Side-chain changes in a minibinder against a Camelineae cystatin domain-containing protein

The target is a cystatin domain-containing protein from Camelineae.

Target sequence: MLGRVYLSYEVGSFPKNLIPPHIRRDENKEPKYTTQQECVMMRRQVRKSKGFDIDFTQFRSVFNYRPVNFDCKEYSLAPETTRGLLERLSRNSLKNYNKEWFTEYEFLNVVKANSYMCSGRMYFITFEVRDPYDNLPKLFQARVRYYYDVTDDYILCRPKPNQKVKCVGTAKTHKR

Starting binder sequence: MAEFSAPTLFVIENMKSLKEIYRRKKGRNVSDEKIEKYLRVMIRQELGKLASDEIIDAMVKEVIK

Predicted starting complex, target first:
């Protein structure tokens, strides 16, 4: 089940009776949508893509669903880097997929990820694999609940729906 | 005395839930002292630059309580 969409608020000080504002980006740009309209838009994108595809450039409000900055050196999750974590979760998810479906897709790289805080952190990872049957890259999606120091929950791994790829090989990937 | 804001209470609630999941997955050998150390690290990782050590200490105390 997908986590509910909600606005992120500032967390920080122990002020008396102060209610912190919700977090916004790009305050120097004229808004195109109200906060309520942005909430509707975010819920729709999350529902439609099952959390994997969100165009964050449409929003000034910051939500619990956030893009993961795995290339940023300043945003590392020591001792493992963010990129290292996402690669590990993707490789494990793909291994499970290959085992279940009797396929031999080869992991290539992480493309993007979204996350939200829960009891742990839910990751929605889009990654690239090599299809050994047509030798073309394909996109896969993995949903993983990360618990930091204990066994993670591998919830979903699948080829990205509705991707347009040329298929030059024949399907030896059919489950028997 | 300062009170936790509603967003901070939401984080505390998630950490309480994570504490129980952590105990279940790690088994009965996890001491309260080890759980506190892990919670402090986990809260800092979730809050990043937004939280002082003082706030994190207060949140850990509330989660352990």

All structures and outcomes here are computational predictions, and none has been measured experimentally.

The first variant puts lysine in place of Ile21 in the binder's first helix, and the modelled interface deteriorates. Isoleucine rests against target Tyr147, a surface that probably suits a charged side chain less well. The lysine variant cannot be placed reliably on the target, and the starting design remains the current lead.

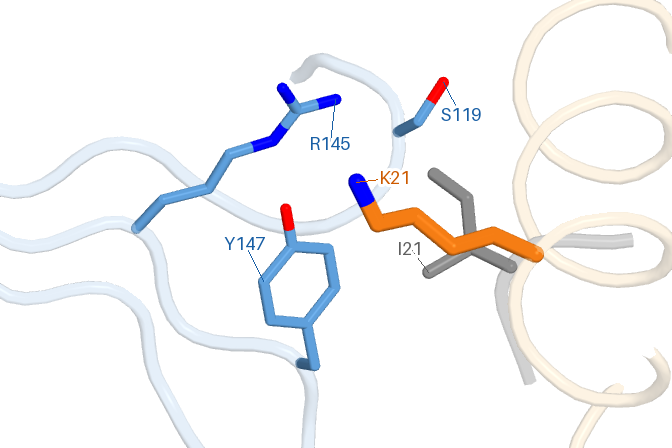
Lysine (orange) in place of Ile21 (gray), overlaid on the earlier pose, with target Ser119, Arg145 and Tyr147 (blue). Only one of the repeated predictions is pictured each time, with dashes for its possible hydrogen bonds; some don't hold up in repeat predictions, and the text doesn't count them.

Methionine in place of Gln45, in the second helix, improves the modelled interface. Glutamine only grazes target Tyr148, whereas methionine meets target Leu77, a plausible hydrophobic pairing. The binder also repositions, bringing its Val41 against target Tyr148. This variant becomes the current lead.

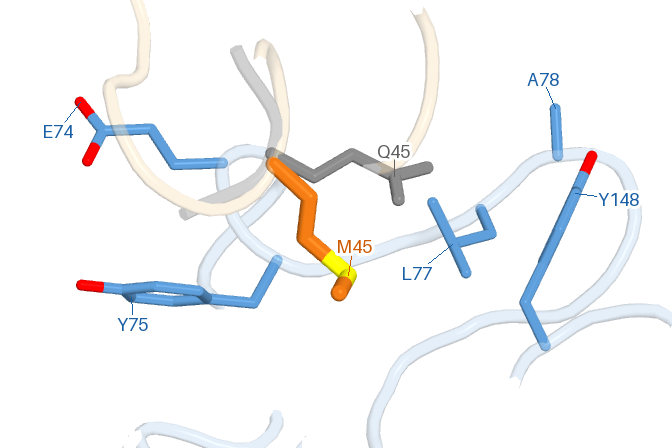
Methionine in place of Gln45, with target Glu74, Tyr75, Leu77, Ala78 and Tyr148.

Arginine in place of Lys34, also in the second helix, leaves the modelled interface about the same. It turns a marginal contact with target Asp149 into a salt bridge, but this brings no evident gain and is not kept.

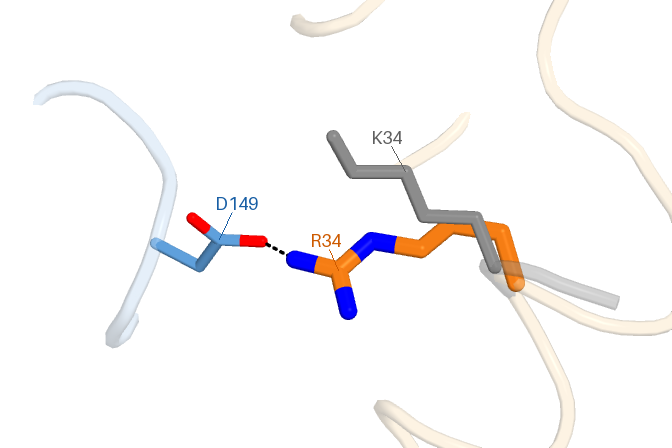
Arginine in place of Lys34, with target Asp149.

With alanine in place of Tyr38, one turn further along, the modelled interface improves. Tyrosine lies against target Tyr147, Tyr148 and Asp149 and hydrogen-bonds to the Tyr147 backbone, while alanine touches only Tyr148. Removing the ring may let the helix settle better: the binder moves, its Arg44 reaches target Glu74, its Met45 trades target Leu77 for Arg121, and its Glu46 gains a salt bridge with target Arg66. The change is carried forward.

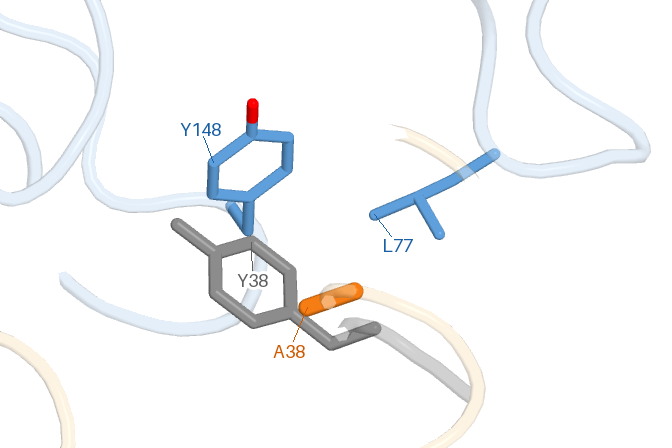
Alanine in place of Tyr38, with target Leu77 and Tyr148 and the earlier binder overlaid on the new pose.

Tryptophan in place of Ala38 is expected to hurt greatly. The indole contacts target Asp149 instead of Tyr148, and the contacts of binder Val41, Arg44 and Glu46 with target Tyr148, Glu74 and Arg66, respectively, disappear. With both aromatic residues faring worse than alanine, space here appears limited. Alanine stays.

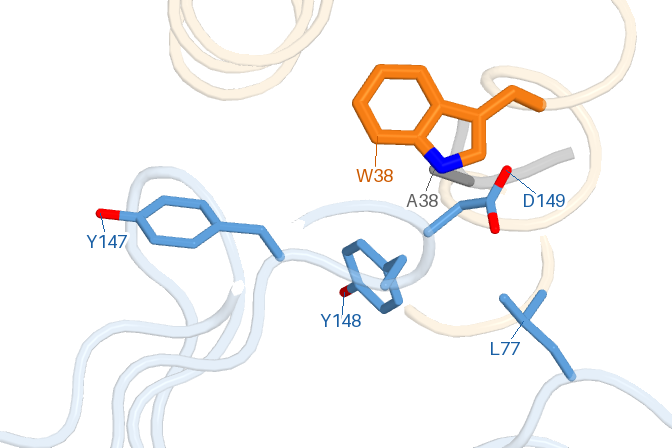
Tryptophan in place of Ala38, with target Leu77, Tyr147, Tyr148 and Asp149.

The modelled interface deteriorates sharply with glycine in place of Val41, in the second helix. Valine nestles among target Tyr75, Ser76, Leu77 and Tyr148, which glycine scarcely reaches. The likely costs are lost hydrophobic contact and a less stable helix, and valine is retained.

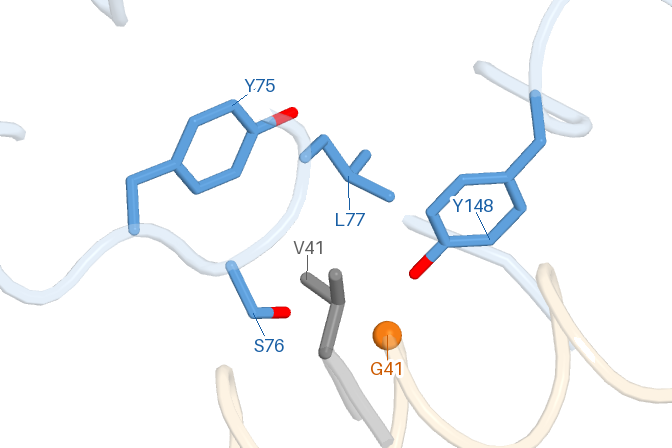
Glycine in place of Val41, with target Tyr75, Ser76, Leu77 and Tyr148.

Arginine in place of Leu50, in the loop after the second helix, is expected to help. Leucine contacts target Tyr9, Phe14 and Leu18, while arginine merely brushes target Glu10 and Ile23, so its own contacts do not explain the gain. The benefit may come from a repositioning in which binder Thr8 hydrogen-bonds to the backbone of target Gly12, and binder Lys26 and Leu47 meet target Asp149 and Val11. This is now the current lead.

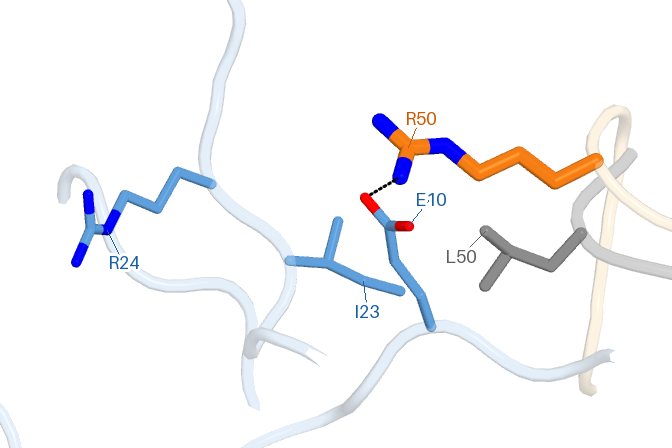
Arginine in place of Leu50, with target Glu10, Ile23 and Arg24 and the earlier binder overlaid on the new pose.

One variant combines arginine in place of Tyr22 in the first helix, asparagine in place of Val41 and glutamate in place of Lys49 in the loop. The modelled interface deteriorates severely. Position 22 loses its hydrogen bond and packing with target Tyr147 and hardly reaches Val150. Position 41 keeps target Leu77 but loses Tyr148, and position 49 leaves target Glu74, possibly through charge repulsion. The effects cannot be separated, and none of the changes is kept.

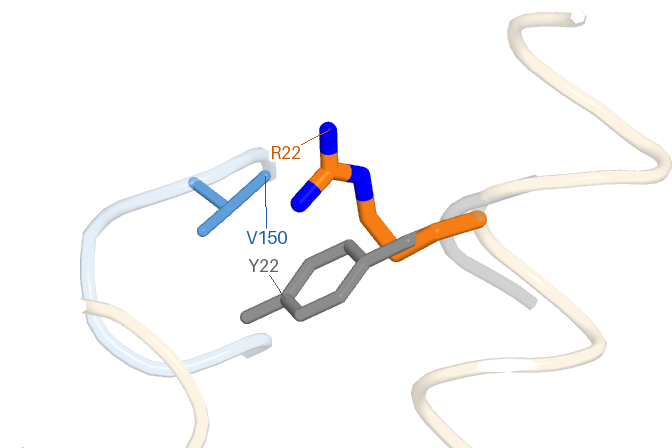
Arginine in place of Tyr22, with target Val150 and the earlier binder overlaid on the new pose.

Glutamate in place of Phe10, in the first helix, is expected to hurt badly. The phenyl ring sits against target Tyr6 and Met117, whereas glutamate retains only a faint contact with Tyr6. A carboxylate is probably a poor match for this largely nonpolar patch, and phenylalanine stays.

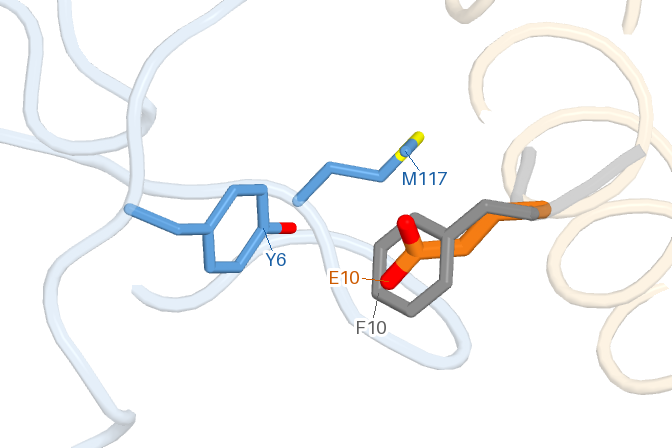
Glutamate in place of Phe10, with target Tyr6 and Met117.

With aspartate in place of Ile21, the modelled interface deteriorates. Aspartate still touches target Tyr147 and adds a hydrogen bond to Ser119, but the binder shifts and its Asn14 loses a hydrogen bond to the Ser119 backbone. Both charges fare worse than the retained isoleucine, suggesting a preference for a nonpolar side chain.

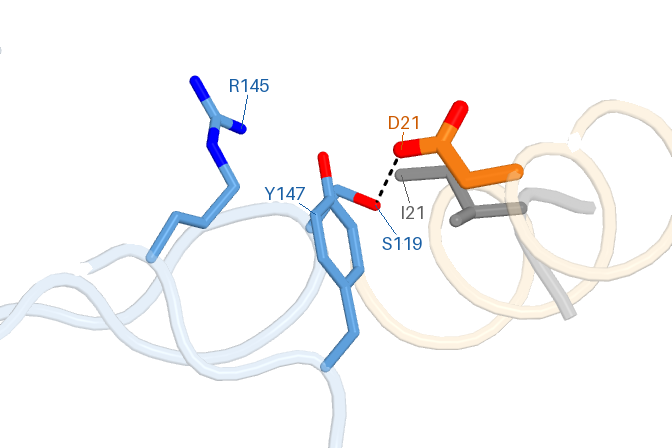
Aspartate in place of Ile21, with target Ser119, Arg145 and Tyr147.

Aspartate in place of Glu46, in the second helix, makes the modelled interface deteriorate markedly. The backbone hydrogen bond to target Arg66 and the contact with Met117 survive, but the salt bridges to target Arg66 and Arg121 both vanish. Aspartate has the same charge but is one methylene shorter, so reach appears decisive. Glutamate is kept.

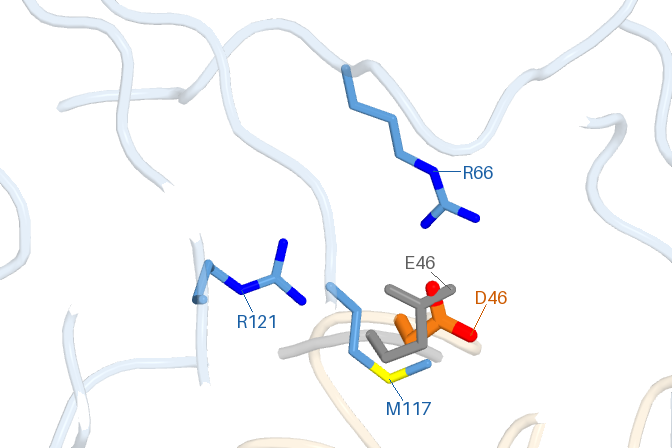
Aspartate in place of Glu46, with target Arg66, Met117 and Arg121.

Isoleucine in place of neighbouring Leu47 is expected to hurt substantially. Leucine touches target Val11, while its isomer holds no consistent contact. The binder moves, and its Thr8 and Ile55 lose their contacts with target Gly12. Branching close to the backbone may fit this helical position poorly, and leucine stays.

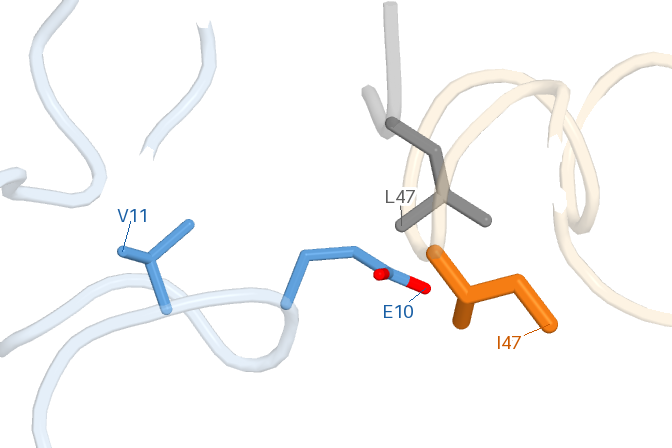
Isoleucine in place of Leu47, with target Glu10 and Val11.

For glutamate in place of Arg44, in the same helix, the modelled interface deteriorates steeply. Arginine lies against target Glu74, so the change brings two negative charges together. Repulsion plausibly drives the accompanying shift, which costs binder Lys25 its contacts with target Val150 and Thr151. The current lead is unchanged.

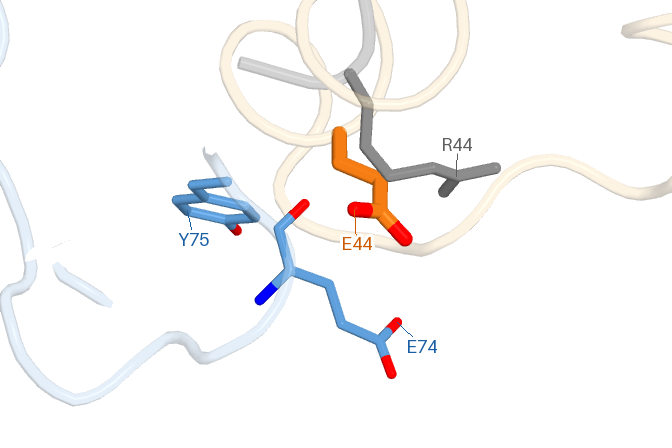
Glutamate in place of Arg44, with target Glu74 and Tyr75.

Leucine in place of Phe10 and isoleucine in place of Leu18 in the first helix, together with threonine in place of Glu46, are expected to hurt greatly. In the current lead, Phe10 contacts target Tyr6 and Met117, Leu18 contacts target Ser119, Gly120 and Tyr147, and Glu46 bridges target Arg66 and Arg121. Threonine cannot form those salt bridges, but the variant has no dependable placement and no single change can be blamed. All three are discarded.

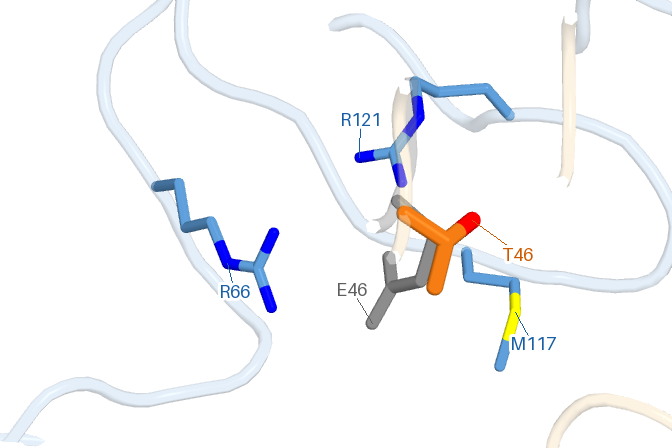
Threonine in place of Glu46, overlaid on the earlier pose, with target Arg66, Met117 and Arg121.

Asparagine in place of Pro7, early in the first helix, makes the modelled interface deteriorate strongly. Proline's contacts with target Tyr9 and Pro20 give way to a hydrogen bond with the backbone of target Ser8. That bond apparently cannot offset the lost nonpolar contact, and the change is dropped.

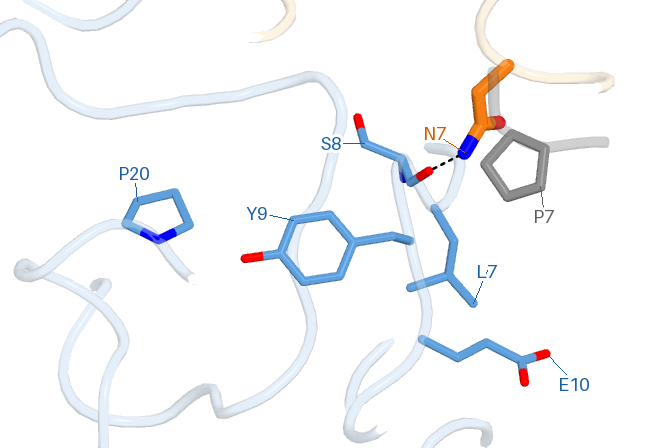
Asparagine in place of Pro7, with target Leu7, Ser8, Tyr9, Glu10 and Pro20.

Tyrosine in place of Ser17, midway along that helix, is expected to hurt considerably. Serine hydrogen-bonds to target Ser119, whereas tyrosine only leans against it. The bulky ring may displace the helix, since binder Pro7, Thr8 and Val11 lose contacts with target Tyr9, Gly12 and Met117, respectively. Serine is retained.

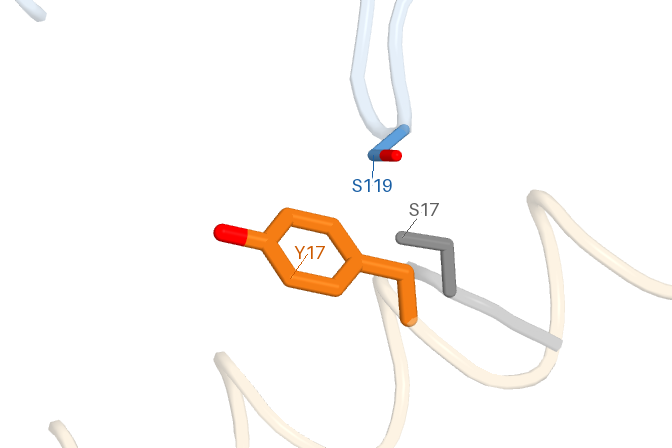
Tyrosine in place of Ser17, with target Ser119.

With leucine in place of Pro7, histidine in place of Met42 in the second helix and methionine in place of Arg50, the modelled interface improves. Leu7 meets target Phe14 instead of Tyr9 and Pro20. His42 keeps contact with target Gly120 and Tyr146 and exchanges Tyr148 for Tyr147, hydrogen-bonding to its backbone. Met50 occupies the hydrophobic patch of target Tyr9, Phe14 and Leu18 that arginine had vacated. Any of these could contribute, and all three enter the current lead.

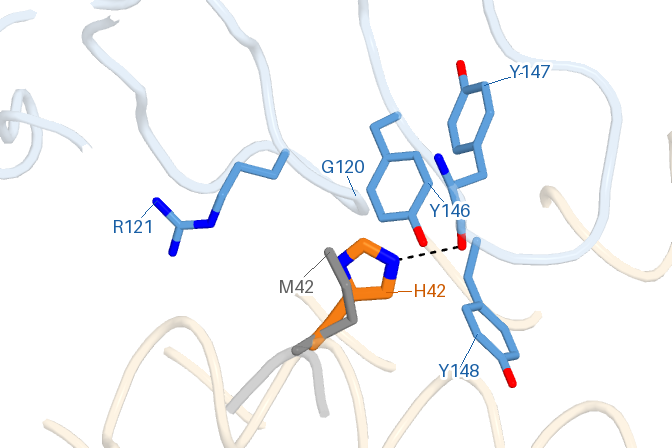
Histidine in place of Met42, with target Gly120, Arg121, Tyr146, Tyr147 and Tyr148.

Glutamate in place of Ser17 makes little difference to the modelled interface. Serine now only skims target Ser119, while glutamate rests against it and forms a hydrogen bond. The position seems to tolerate a flexible polar side chain without benefiting, and serine stays.

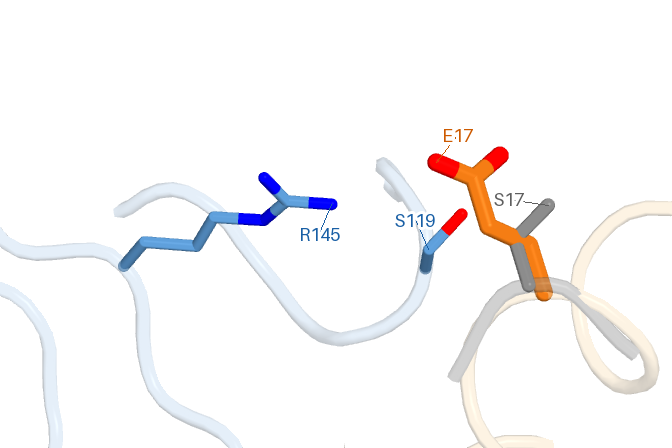
Glutamate in place of Ser17, with target Ser119 and Arg145.

The best design overall carries Leu7, Ala38, His42, Met45 and Met50. Its interface is confidently predicted and greatly improved over that of the starting design.

Final binder sequence: MAEFSALTLFVIENMKSLKEIYRRKKGRNVSDEKIEKALRVHIRMELGKMASDEIIDAMVKEVIK

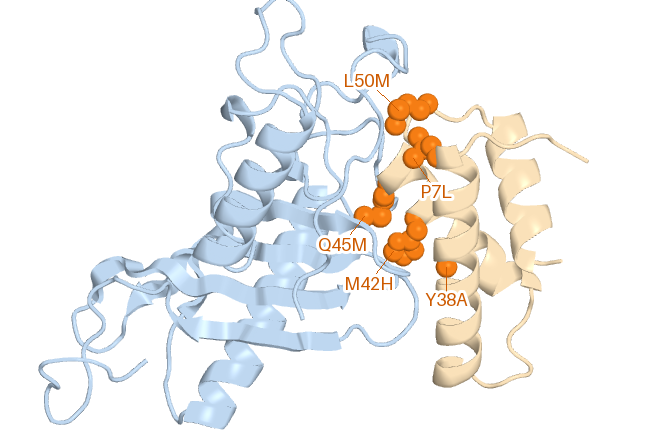
The final complex, with the target in pale blue, the binder in pale orange and side chains that differ from the start as orange spheres.

For this target, the predictions favor a binder whose first two helices enclose the stretch around target Tyr146 to Val150 and cover target Met117. They favor nonpolar side chains at binder Phe10 against target Tyr6 and Met117, at Ile21 against Tyr147, at Val41 against Tyr148 and at Met45 near Leu77 and Tyr146. Position 38 does best small, and position 47 as leucine. Binder Glu46 needs its full length to reach target Arg66 and Arg121, and Arg44 suits the neighbourhood of target Glu74. Binder Tyr22 and Lys25 hold target Val150 and nearby backbone, although neither is tested alone, and Leu7, His42 and Met50 are supported only as a set.

The predictions disfavor charge at binder position 21, an acidic residue at 10 or 44, aromatic bulk at 17 or 38, glycine at 41, asparagine at 7, and even conservative swaps to aspartate at 46 or isoleucine at 47. An added salt bridge or hydrogen bond, as at 34 or 17, does not in itself improve predicted binding.